An isoleucine on one helix of FlgN, a flagella synthesis protein from Simiduia, offers a greasy, branched side chain right next to a charged aspartate. It belongs to a helical site where hydrocarbon and polar groups mingle, and our starting design is a 66-residue minibinder that meets the site mainly with its first and third helices. All structures and binding effects here are computed rather than measured, and they may be mistaken.

The target: MATPLPFQIAKIIDQECRAASNLLQLLKRESVALSQRNIDELANIIEQKSQELVTLDQAGKQRHALLTQQKLPADDKHWRLLLSRCRDEKLLQLWQSLEQNIKRCKMENETNGKLLARSQRVLDRLTAVLKGQSADTSLYNQKGNHNAGKRTLTYAQA

The starting binder: MKELIEERLKKLEKLAKSVDLDEEQKEKVYSFVKLLRELEGENPEAQEFLFDALVVYLARFNQKRI

Structure prediction before any mutation:
């Protein structure tokens, strides 16, 4: 006998809920890593966030496949219609919990986005200096010798 | 040899693959990697800084996916 529709829906929502919860914890870890300038931790978080995003994308595809199986258009409107047709309070609570977690993820992500933008601006400026340094090394010899007779330590002589 | 550089390049490659980059974004990553290689052996502090810059850049694309 085929798995009942409410059971299939619950399985998909449970998968999404776990991924969203994992993502929320990763976003909180990311905030800490950014505040501490812990780049190694940030790199680890990037990989884990990407994995959770793949899981969320897969769950979305499973929702759309289920809608197609029910001969409904594959969009959010009809997903909510399918949920309401089941008249299953537990499923509605699971979906509401997922929506709440997604909202929390978006809030944490917005805060982290501001921190990342600030870090990026600082790093972009310094990167531009490094590119100029790589291209214009011959010019710094003249600037390193201001004031005749004064010792200026910059060893850039050829 | 330059195993620290190659470890960083492998880590960056893995991170870049974990983030869904479009063609313009890939070109920017390649530009950073090229600069990282040009500084090989000359300036370890600049190399460390460029690694940090690229990780922050990649983190921003993760952030935009959410």
């Amino acid at each position: 006998m085929a798995t009942p529709l409410p059971f299939q829906i619950a399985k998909i929502i449970d998968q999404e809920c776990r991924a969203a919860s994992n993502l929320l914890q990763l976003l909180k870890r990311e905030s800490v890593a950014l505040s501490q300038r812990n780049i190694d931790e940030l790199a680890n978080i990037i990989e884990q966030k990407s994995q959770e995003l793949v899981t969320l994308d897969q769950a979305g595809k499973q929702r759309h496949a289920l809608l197609t199986q029910q001969k409904l258009p594959a969009d959010d409107k009809h997903w909510r219609l399918l949920l309401s047709r089941c008249r299953d309070e537990k499923l509605l609570q699971l979906w509401q919990s997922l929506e709440q977690n997604i909202k929390r993820c978006k809030m944490e992500n917005e805060t982290n986005g501001k921190l990342l933008a600030r870090s990026q601006r600082v790093l972009d400026r310094l990167t531009a200096v490094l590119k100029g340094q790589s291209a214009d090394t011959s010019l710094y010899n003249q600037k390193g010798n201001h004031n005749a007779g004064k010792r200026t330590l910059t060893y850039a002589q050829a | 040899m330059k195993e620290l550089i190659e470890e960083r390049l492998k880590k960056l490659e893995k991170l870049a693959k974990s983030v869904d980059l479009d063609e313009e974004q890939k070109e920017k990553v390649y530009s950073f990697v090229k600069l990282l290689r040009e500084l090989e052996g000359e300036n370890p502090e600049a190399q460390e800084f460029l690694f940090d810059a690229l990780v922050v850049y990649l983190a921003r694309f993760n952030q935009k996916r959410i």

Each mutant is made from, and compared with, the best design so far, the incumbent. Substitutions are always in the binder.

Q: Binder Ser31, in helix 2, grazes target Lys131, while Ala59, in helix 3, nestles against target Leu42, Ile46 and Leu116. Do serine 31 to arginine and alanine 59 to leucine make a better predicted binder?

A: No, a worse one, with no reliably modelled placement on the target. Leucine may overfill a space suited to alanine, and arginine may repel Lys131, but we cannot separate the two effects.

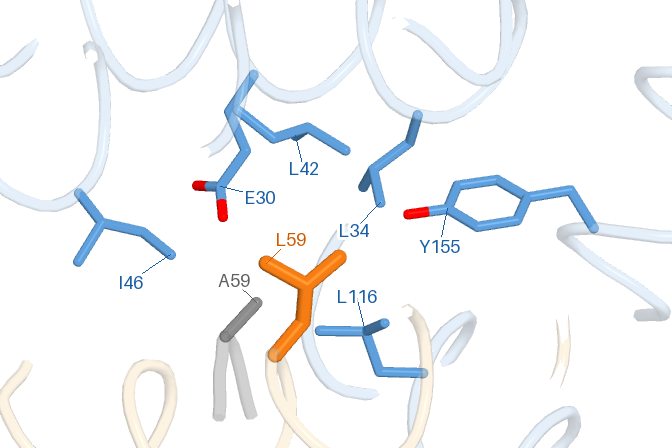
Alanine 59 to leucine near target Leu42, Ile46 and Leu116, with the old side chain gray, the new one orange and target residues blue. The close-ups each come from a single predicted structure, whose polar contacts are dashed; the text counts only contacts that most of the models share.

Q: Ala53, in helix 3, rests on target Leu123. Does alanine 53 to valine weaken or strengthen the predicted association?

A: It strengthens it, and this mutant becomes the incumbent. Valine keeps the Leu123 contact, probably covering that leucine more fully. Binder Phe49 also reaches target Leu130, and binder Tyr57 gains a hydrogen bond to Asp124, though Arg60 and Asn62 give up some packing.

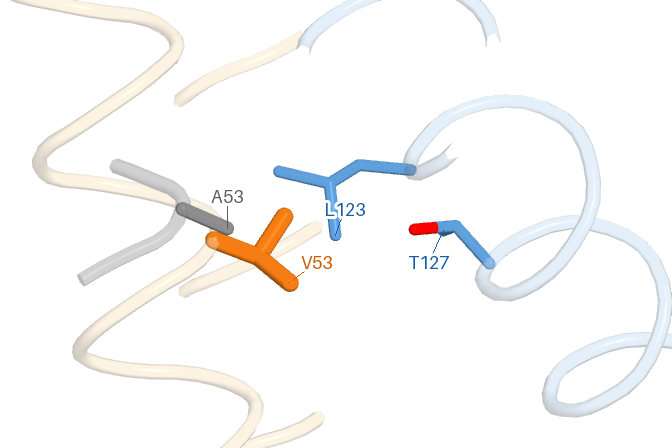
Alanine 53 to valine, with target Leu123 and Thr127.

Q: In helix 3, Phe49 lies against target Leu123, Leu126 and Leu130, while Tyr57 touches Gln120 and hydrogen-bonds to Asp124. What is the predicted effect on binding of phenylalanine 49 to tyrosine with tyrosine 57 to phenylalanine?

A: Negative, and heavily so. Tyr49 loses Leu130, while Phe57 loses the Asp124 bonds and only brushes Gln120. Adding a hydroxyl among leucines and removing one beside polar partners could each be costly.

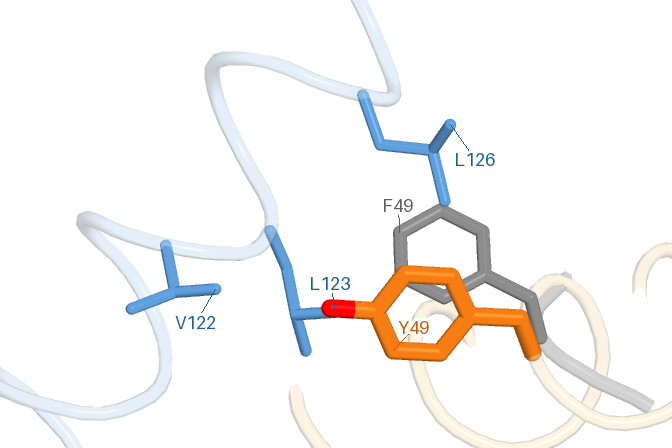
Phenylalanine 49 to tyrosine beside target Val122, Leu123 and Leu126, with the old binder laid onto the new pose.

Q: Leu15, in helix 1, sits against target Ala43, Ile46 and Glu47. Would you rate leucine 15 to phenylalanine as positive, negative or null for predicted affinity?

A: Negative, most likely, and by a wide margin. The ring reaches Ile39 but leaves Glu47, and the binder repositions. Despite new hydrophobic contacts elsewhere, binder Lys14 parts from Glu47 and Ser18 loses its hydrogen bond to target Ser50. The ring seems too bulky for helix 1 to stay seated.

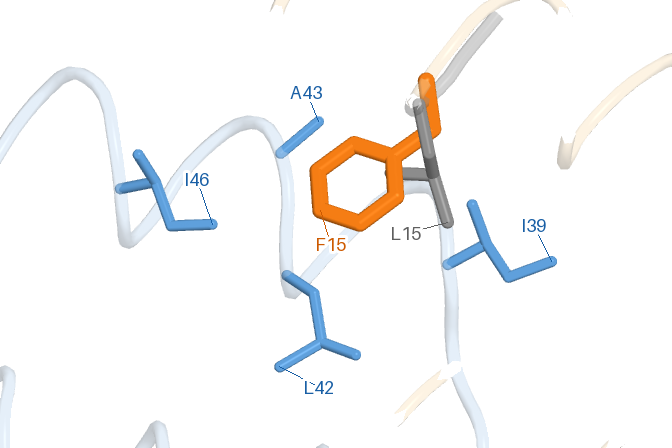
Leucine 15 to phenylalanine among target Ile39, Leu42, Ala43 and Ile46, with the old binder laid onto the new pose.

Q: In helix 3, Phe51 leans on target Ile39 and Phe61 skims Gln120. Do phenylalanine 51 to arginine and phenylalanine 61 to aspartate make the modelled association less stable?

A: Yes, far less stable, and no dependable arrangement of the complex emerges. Trading rings for charges plausibly uncovers Ile39 or unsettles the binder's own fold, but neither substitution is tested alone.

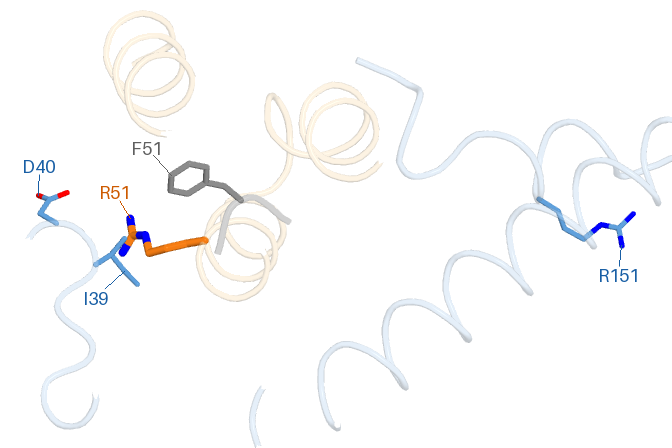
Phenylalanine 51 to arginine, with target Ile39 and Asp40.

Q: Also in helix 3, Asp52 touches target Ile39, and Val55 fits between Ile39, Leu42 and Ala43. Is it correct to say that aspartate 52 to leucine with valine 55 to tryptophan outperforms the incumbent in predicted binding?

A: No, it underperforms badly, and its position on the target is uncertain. Tryptophan is probably too large for the valine's niche, although the leucine may contribute.

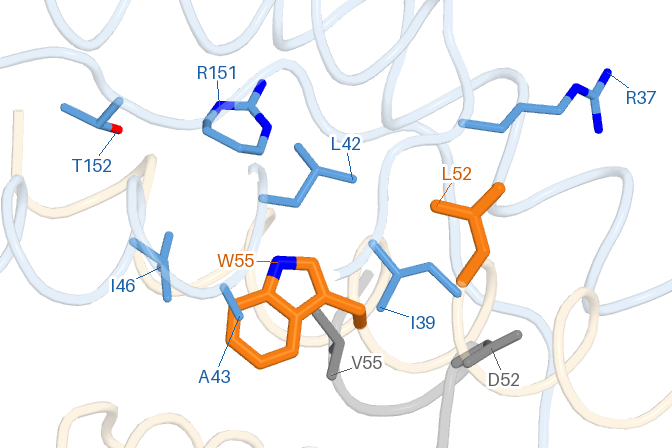
Valine 55 to tryptophan and aspartate 52 to leucine, near target Ile39, Leu42, Ala43 and Ile46.

Q: Return to Phe61 and its glancing contact with target Gln120. Does phenylalanine 61 to leucine improve the binder's predicted grip?

A: No, it is about the same, so the incumbent stays. Leucine finds no lasting partner. Binder Val56 picks up Ser119 and Gln120, while Tyr57 drops a hydrogen bond to Asp124. Apparently neither that bond nor the ring is indispensable.

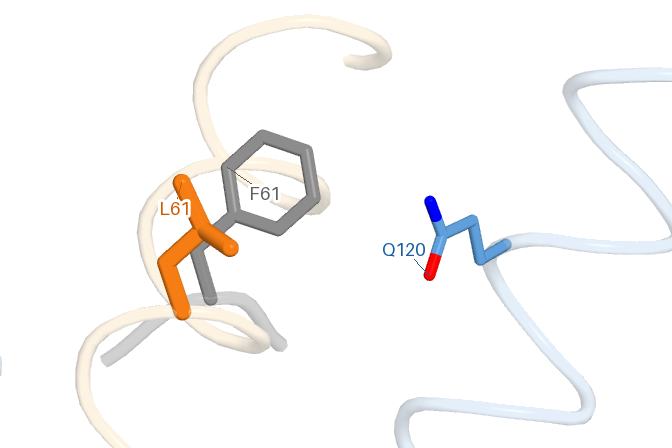
Phenylalanine 61 to leucine, with target Gln120.

Q: Glu45, in helix 3, has no persistent contact with the target. Does glutamate 45 to alanine weaken or strengthen the computed association?

A: It does neither, and we leave it behind. Alanine finds no partner either, and although binder Arg60 slips off target Leu116, the charge at position 45 seems to matter little.

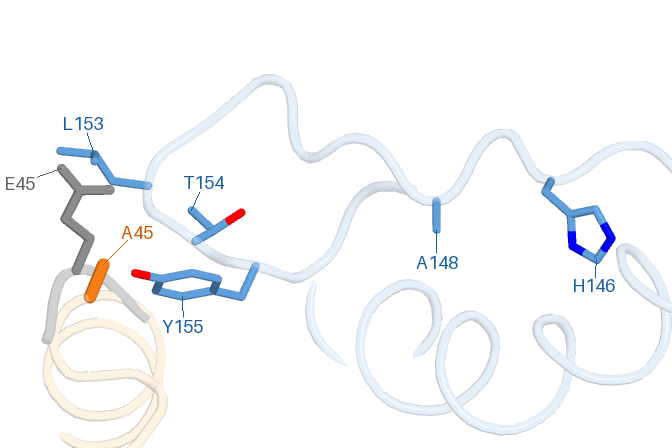
Glutamate 45 to alanine, with target His146, Leu153 and Tyr155.

Q: Late in helix 3, Asn62 touches target Ile46 and hydrogen-bonds to Lys49 and Ser50. How does asparagine 62 to glutamine affect predicted binding?

A: Positive, giving us a new incumbent. Glutamine keeps those interactions, adds a hydrogen bond to the Ile46 backbone and lies along Lys49. Its extra methylene probably lets the same amide reach farther while burying more surface.

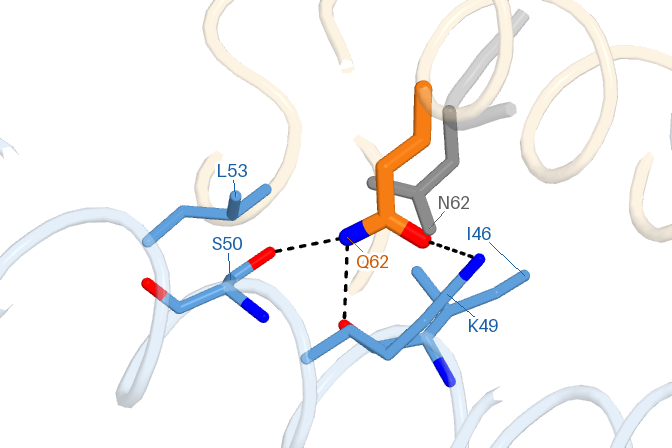
Asparagine 62 to glutamine, with target Ile46, Lys49, Ser50 and Leu53.

Q: In helix 3, Phe49 now meets target Leu123, Leu126 and Thr127, and Val56 meets Leu123. For predicted affinity, is phenylalanine 49 to isoleucine with valine 56 to leucine positive, negative or null?

A: Null, most likely, so neither is adopted. Ile49 retains only a faint touch on Leu126, whereas Leu56 keeps Leu123 and extends to Ile39 and Leu42. A hydrophobic loss and a hydrophobic gain may be cancelling.

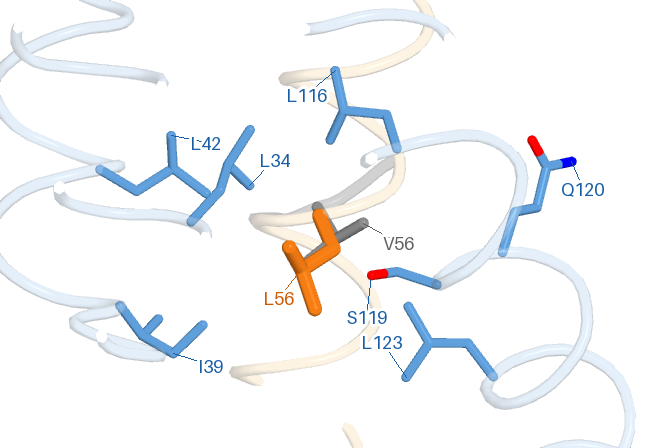
Valine 56 to leucine, with target Ile39, Leu42 and Leu123.

Q: Lys11, in helix 1, now just brushes target Ala43 and Asn44; Asp20, in a loop, has no regular partner; and Phe51 leans on Ile39. Do lysine 11 to methionine, aspartate 20 to proline and phenylalanine 51 to tyrosine destabilize the predicted association?

A: No, it becomes more stable, and all three enter the incumbent. Met11 settles on Ala43, Tyr51 preserves the Ile39 contact, and binder Gln62 reaches Leu53. Pro20 stays clear of the target. Methionine may suit a small nonpolar patch and proline may stiffen the loop, but the credit belongs to the set.

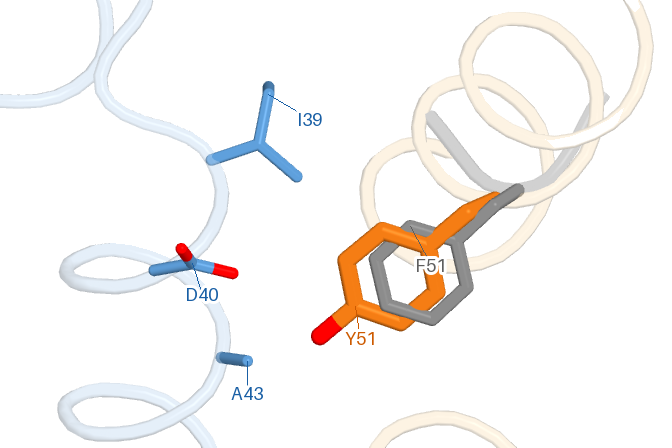
Phenylalanine 51 to tyrosine, with target Ile39, Asp40 and Ala43.

Q: Lys14, in helix 1, rests against target Glu47, while Leu35, in helix 2, no longer holds any target contact. Is it fair to say that lysine 14 to arginine with leucine 35 to tyrosine beats the incumbent in modelled binding?

A: No, performance is on par, and the incumbent stands. Arg14 forms a salt bridge with Glu47, and Tyr35 engages nothing consistently. The bridge may earn little because water competes for both charges.

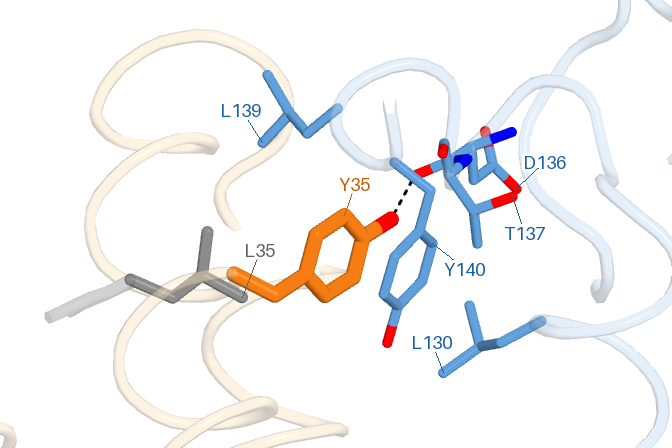
Leucine 35 to tyrosine, with target Leu130, Leu139 and Tyr140.

Q: In helix 3, Val55 occupies its niche between target Ile39, Leu42 and Ala43, and Leu58 lightly touches Ile46. Do valine 55 to alanine and leucine 58 to glutamine yield a better predicted binder?

A: No, a much worse one. Both new side chains only graze the target, the binder moves, and its Met11, Lys14 and Leu15 lose contacts with Ala43 or Glu47. Alanine probably underfills the space that tryptophan would overfill, though polar Gln58 could also disturb the packing.

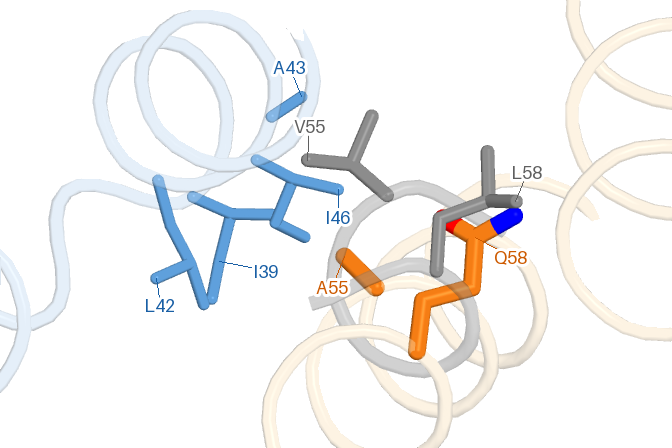
Valine 55 to alanine and leucine 58 to glutamine, with target Ile39, Leu42, Ala43 and Ile46.

Q: In helix 3, Asp52 touches target Ile39 and Arg60 lies on Leu116. Does aspartate 52 to leucine with arginine 60 to asparagine weaken or strengthen the predicted association?

A: It weakens it. Leu52 keeps Ile39 and adds Leu123, and Asn60 still meets Leu116. However, binder Tyr57 loses its Gln120 contact and a hydrogen bond to Asp124, and Ala59 leaves Leu42. These losses may outweigh the gains, but the contacts do not reveal which substitution is responsible.

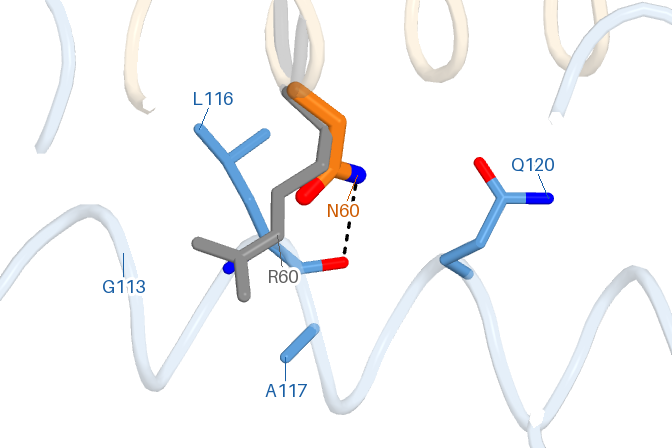
Arginine 60 to asparagine, with target Gly113, Leu116, Ala117 and Gln120.

Q: Leu35, in helix 2, remains without a steady partner, and Val56, in helix 3, touches target Leu123. What do leucine 35 to tyrosine and valine 56 to leucine do to predicted binding?

A: Positive, and this mutant takes over as incumbent. Leu56 reaches Ile39 and Leu42, and its backbone hydrogen-bonds to Ser119. The binder reseats, bringing its Phe32 onto Leu123, Leu126 and Leu130, while Phe49 leaves Leu123 and Tyr57 loses a bond to Asp124. Tyr35 still has no steady partner. Broader hydrophobic coverage is the likely gain, but each substitution also appeared in a neutral pair, so neither earns sole credit.

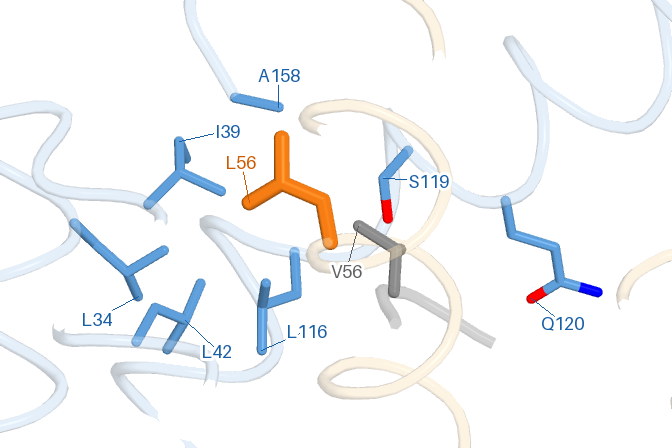
Valine 56 to leucine, with target Ile39, Leu42, Leu116 and Ser119.

Q: Arg60, in helix 3, now lies across target Leu116 and Ala117. Would you rate arginine 60 to aspartate as positive, negative or null for predicted affinity?

A: Null, most likely, so arginine stays. The binder shifts, placing Asp60 against Leu123 and Val53 against Leu126, while its Lys28 loses a salt bridge to Asp124 and Phe32 leaves Leu123. Tolerating a charge reversal suggests that positive charge is not essential here.

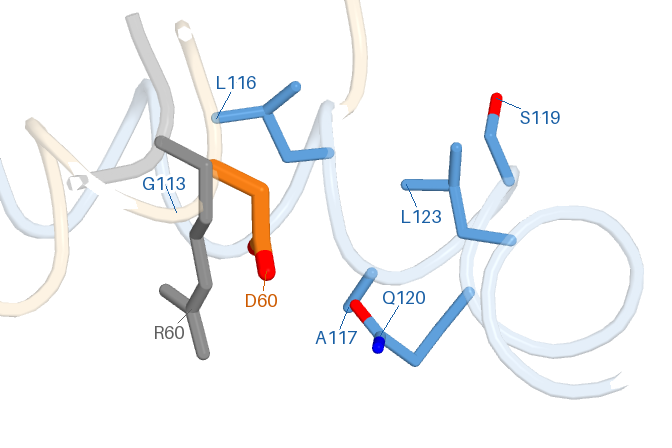
Arginine 60 to aspartate, with target Leu116, Ala117, Gln120 and Leu123.

The best design overall therefore carries Met11, Pro20, Tyr35, Tyr51, Val53, Leu56 and Gln62. It is predicted to bind far better than the start, through a confidently modelled interface.

Its sequence: MKELIEERLKMLEKLAKSVPLDEEQKEKVYSFVKYLRELEGENPEAQEFLYDVLVLYLARFQQKRI

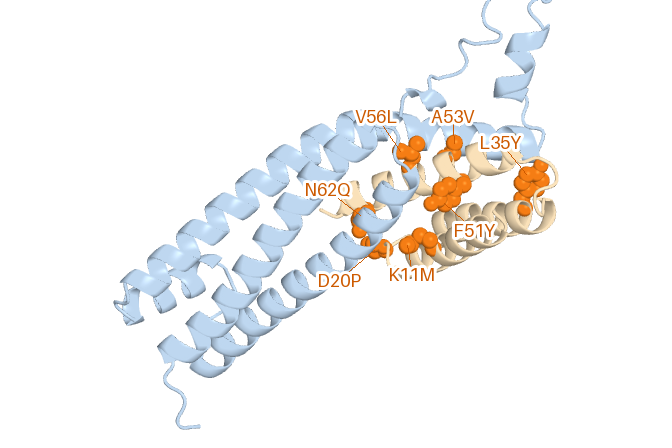
The whole final complex, with the target pale blue, the binder pale orange and side chains that differ from the start as orange spheres.

What does this target want? The predictions favor closely fitted hydrophobic side chains over its Ile39, Leu42, Ala43 and Ile46: leucine at binder positions 15 and 56, valine at 55, alanine at 59, methionine at 11 and an aromatic ring at 51. Of these, only position 15 is tested alone. On the other side of the site, they favor binder Val53 against target Leu123, with Phe32 and Phe49 covering the neighboring leucines.

Among polar contacts, the clearest predicted gain is binder Gln62, whose long amide reaches target Lys49, Ser50 and the Ile46 backbone. Salt bridges from binder Arg8 to Asp40 and Lys28 to Asp124 flank the final interface, but charge changes at positions 14, 45 and 60 show no benefit. The predictions argue against extra bulk at 15 and, less certainly, against enlarging 59, resizing 55, putting charges at both 51 and 61, or moving the hydroxyl from 57 to 49.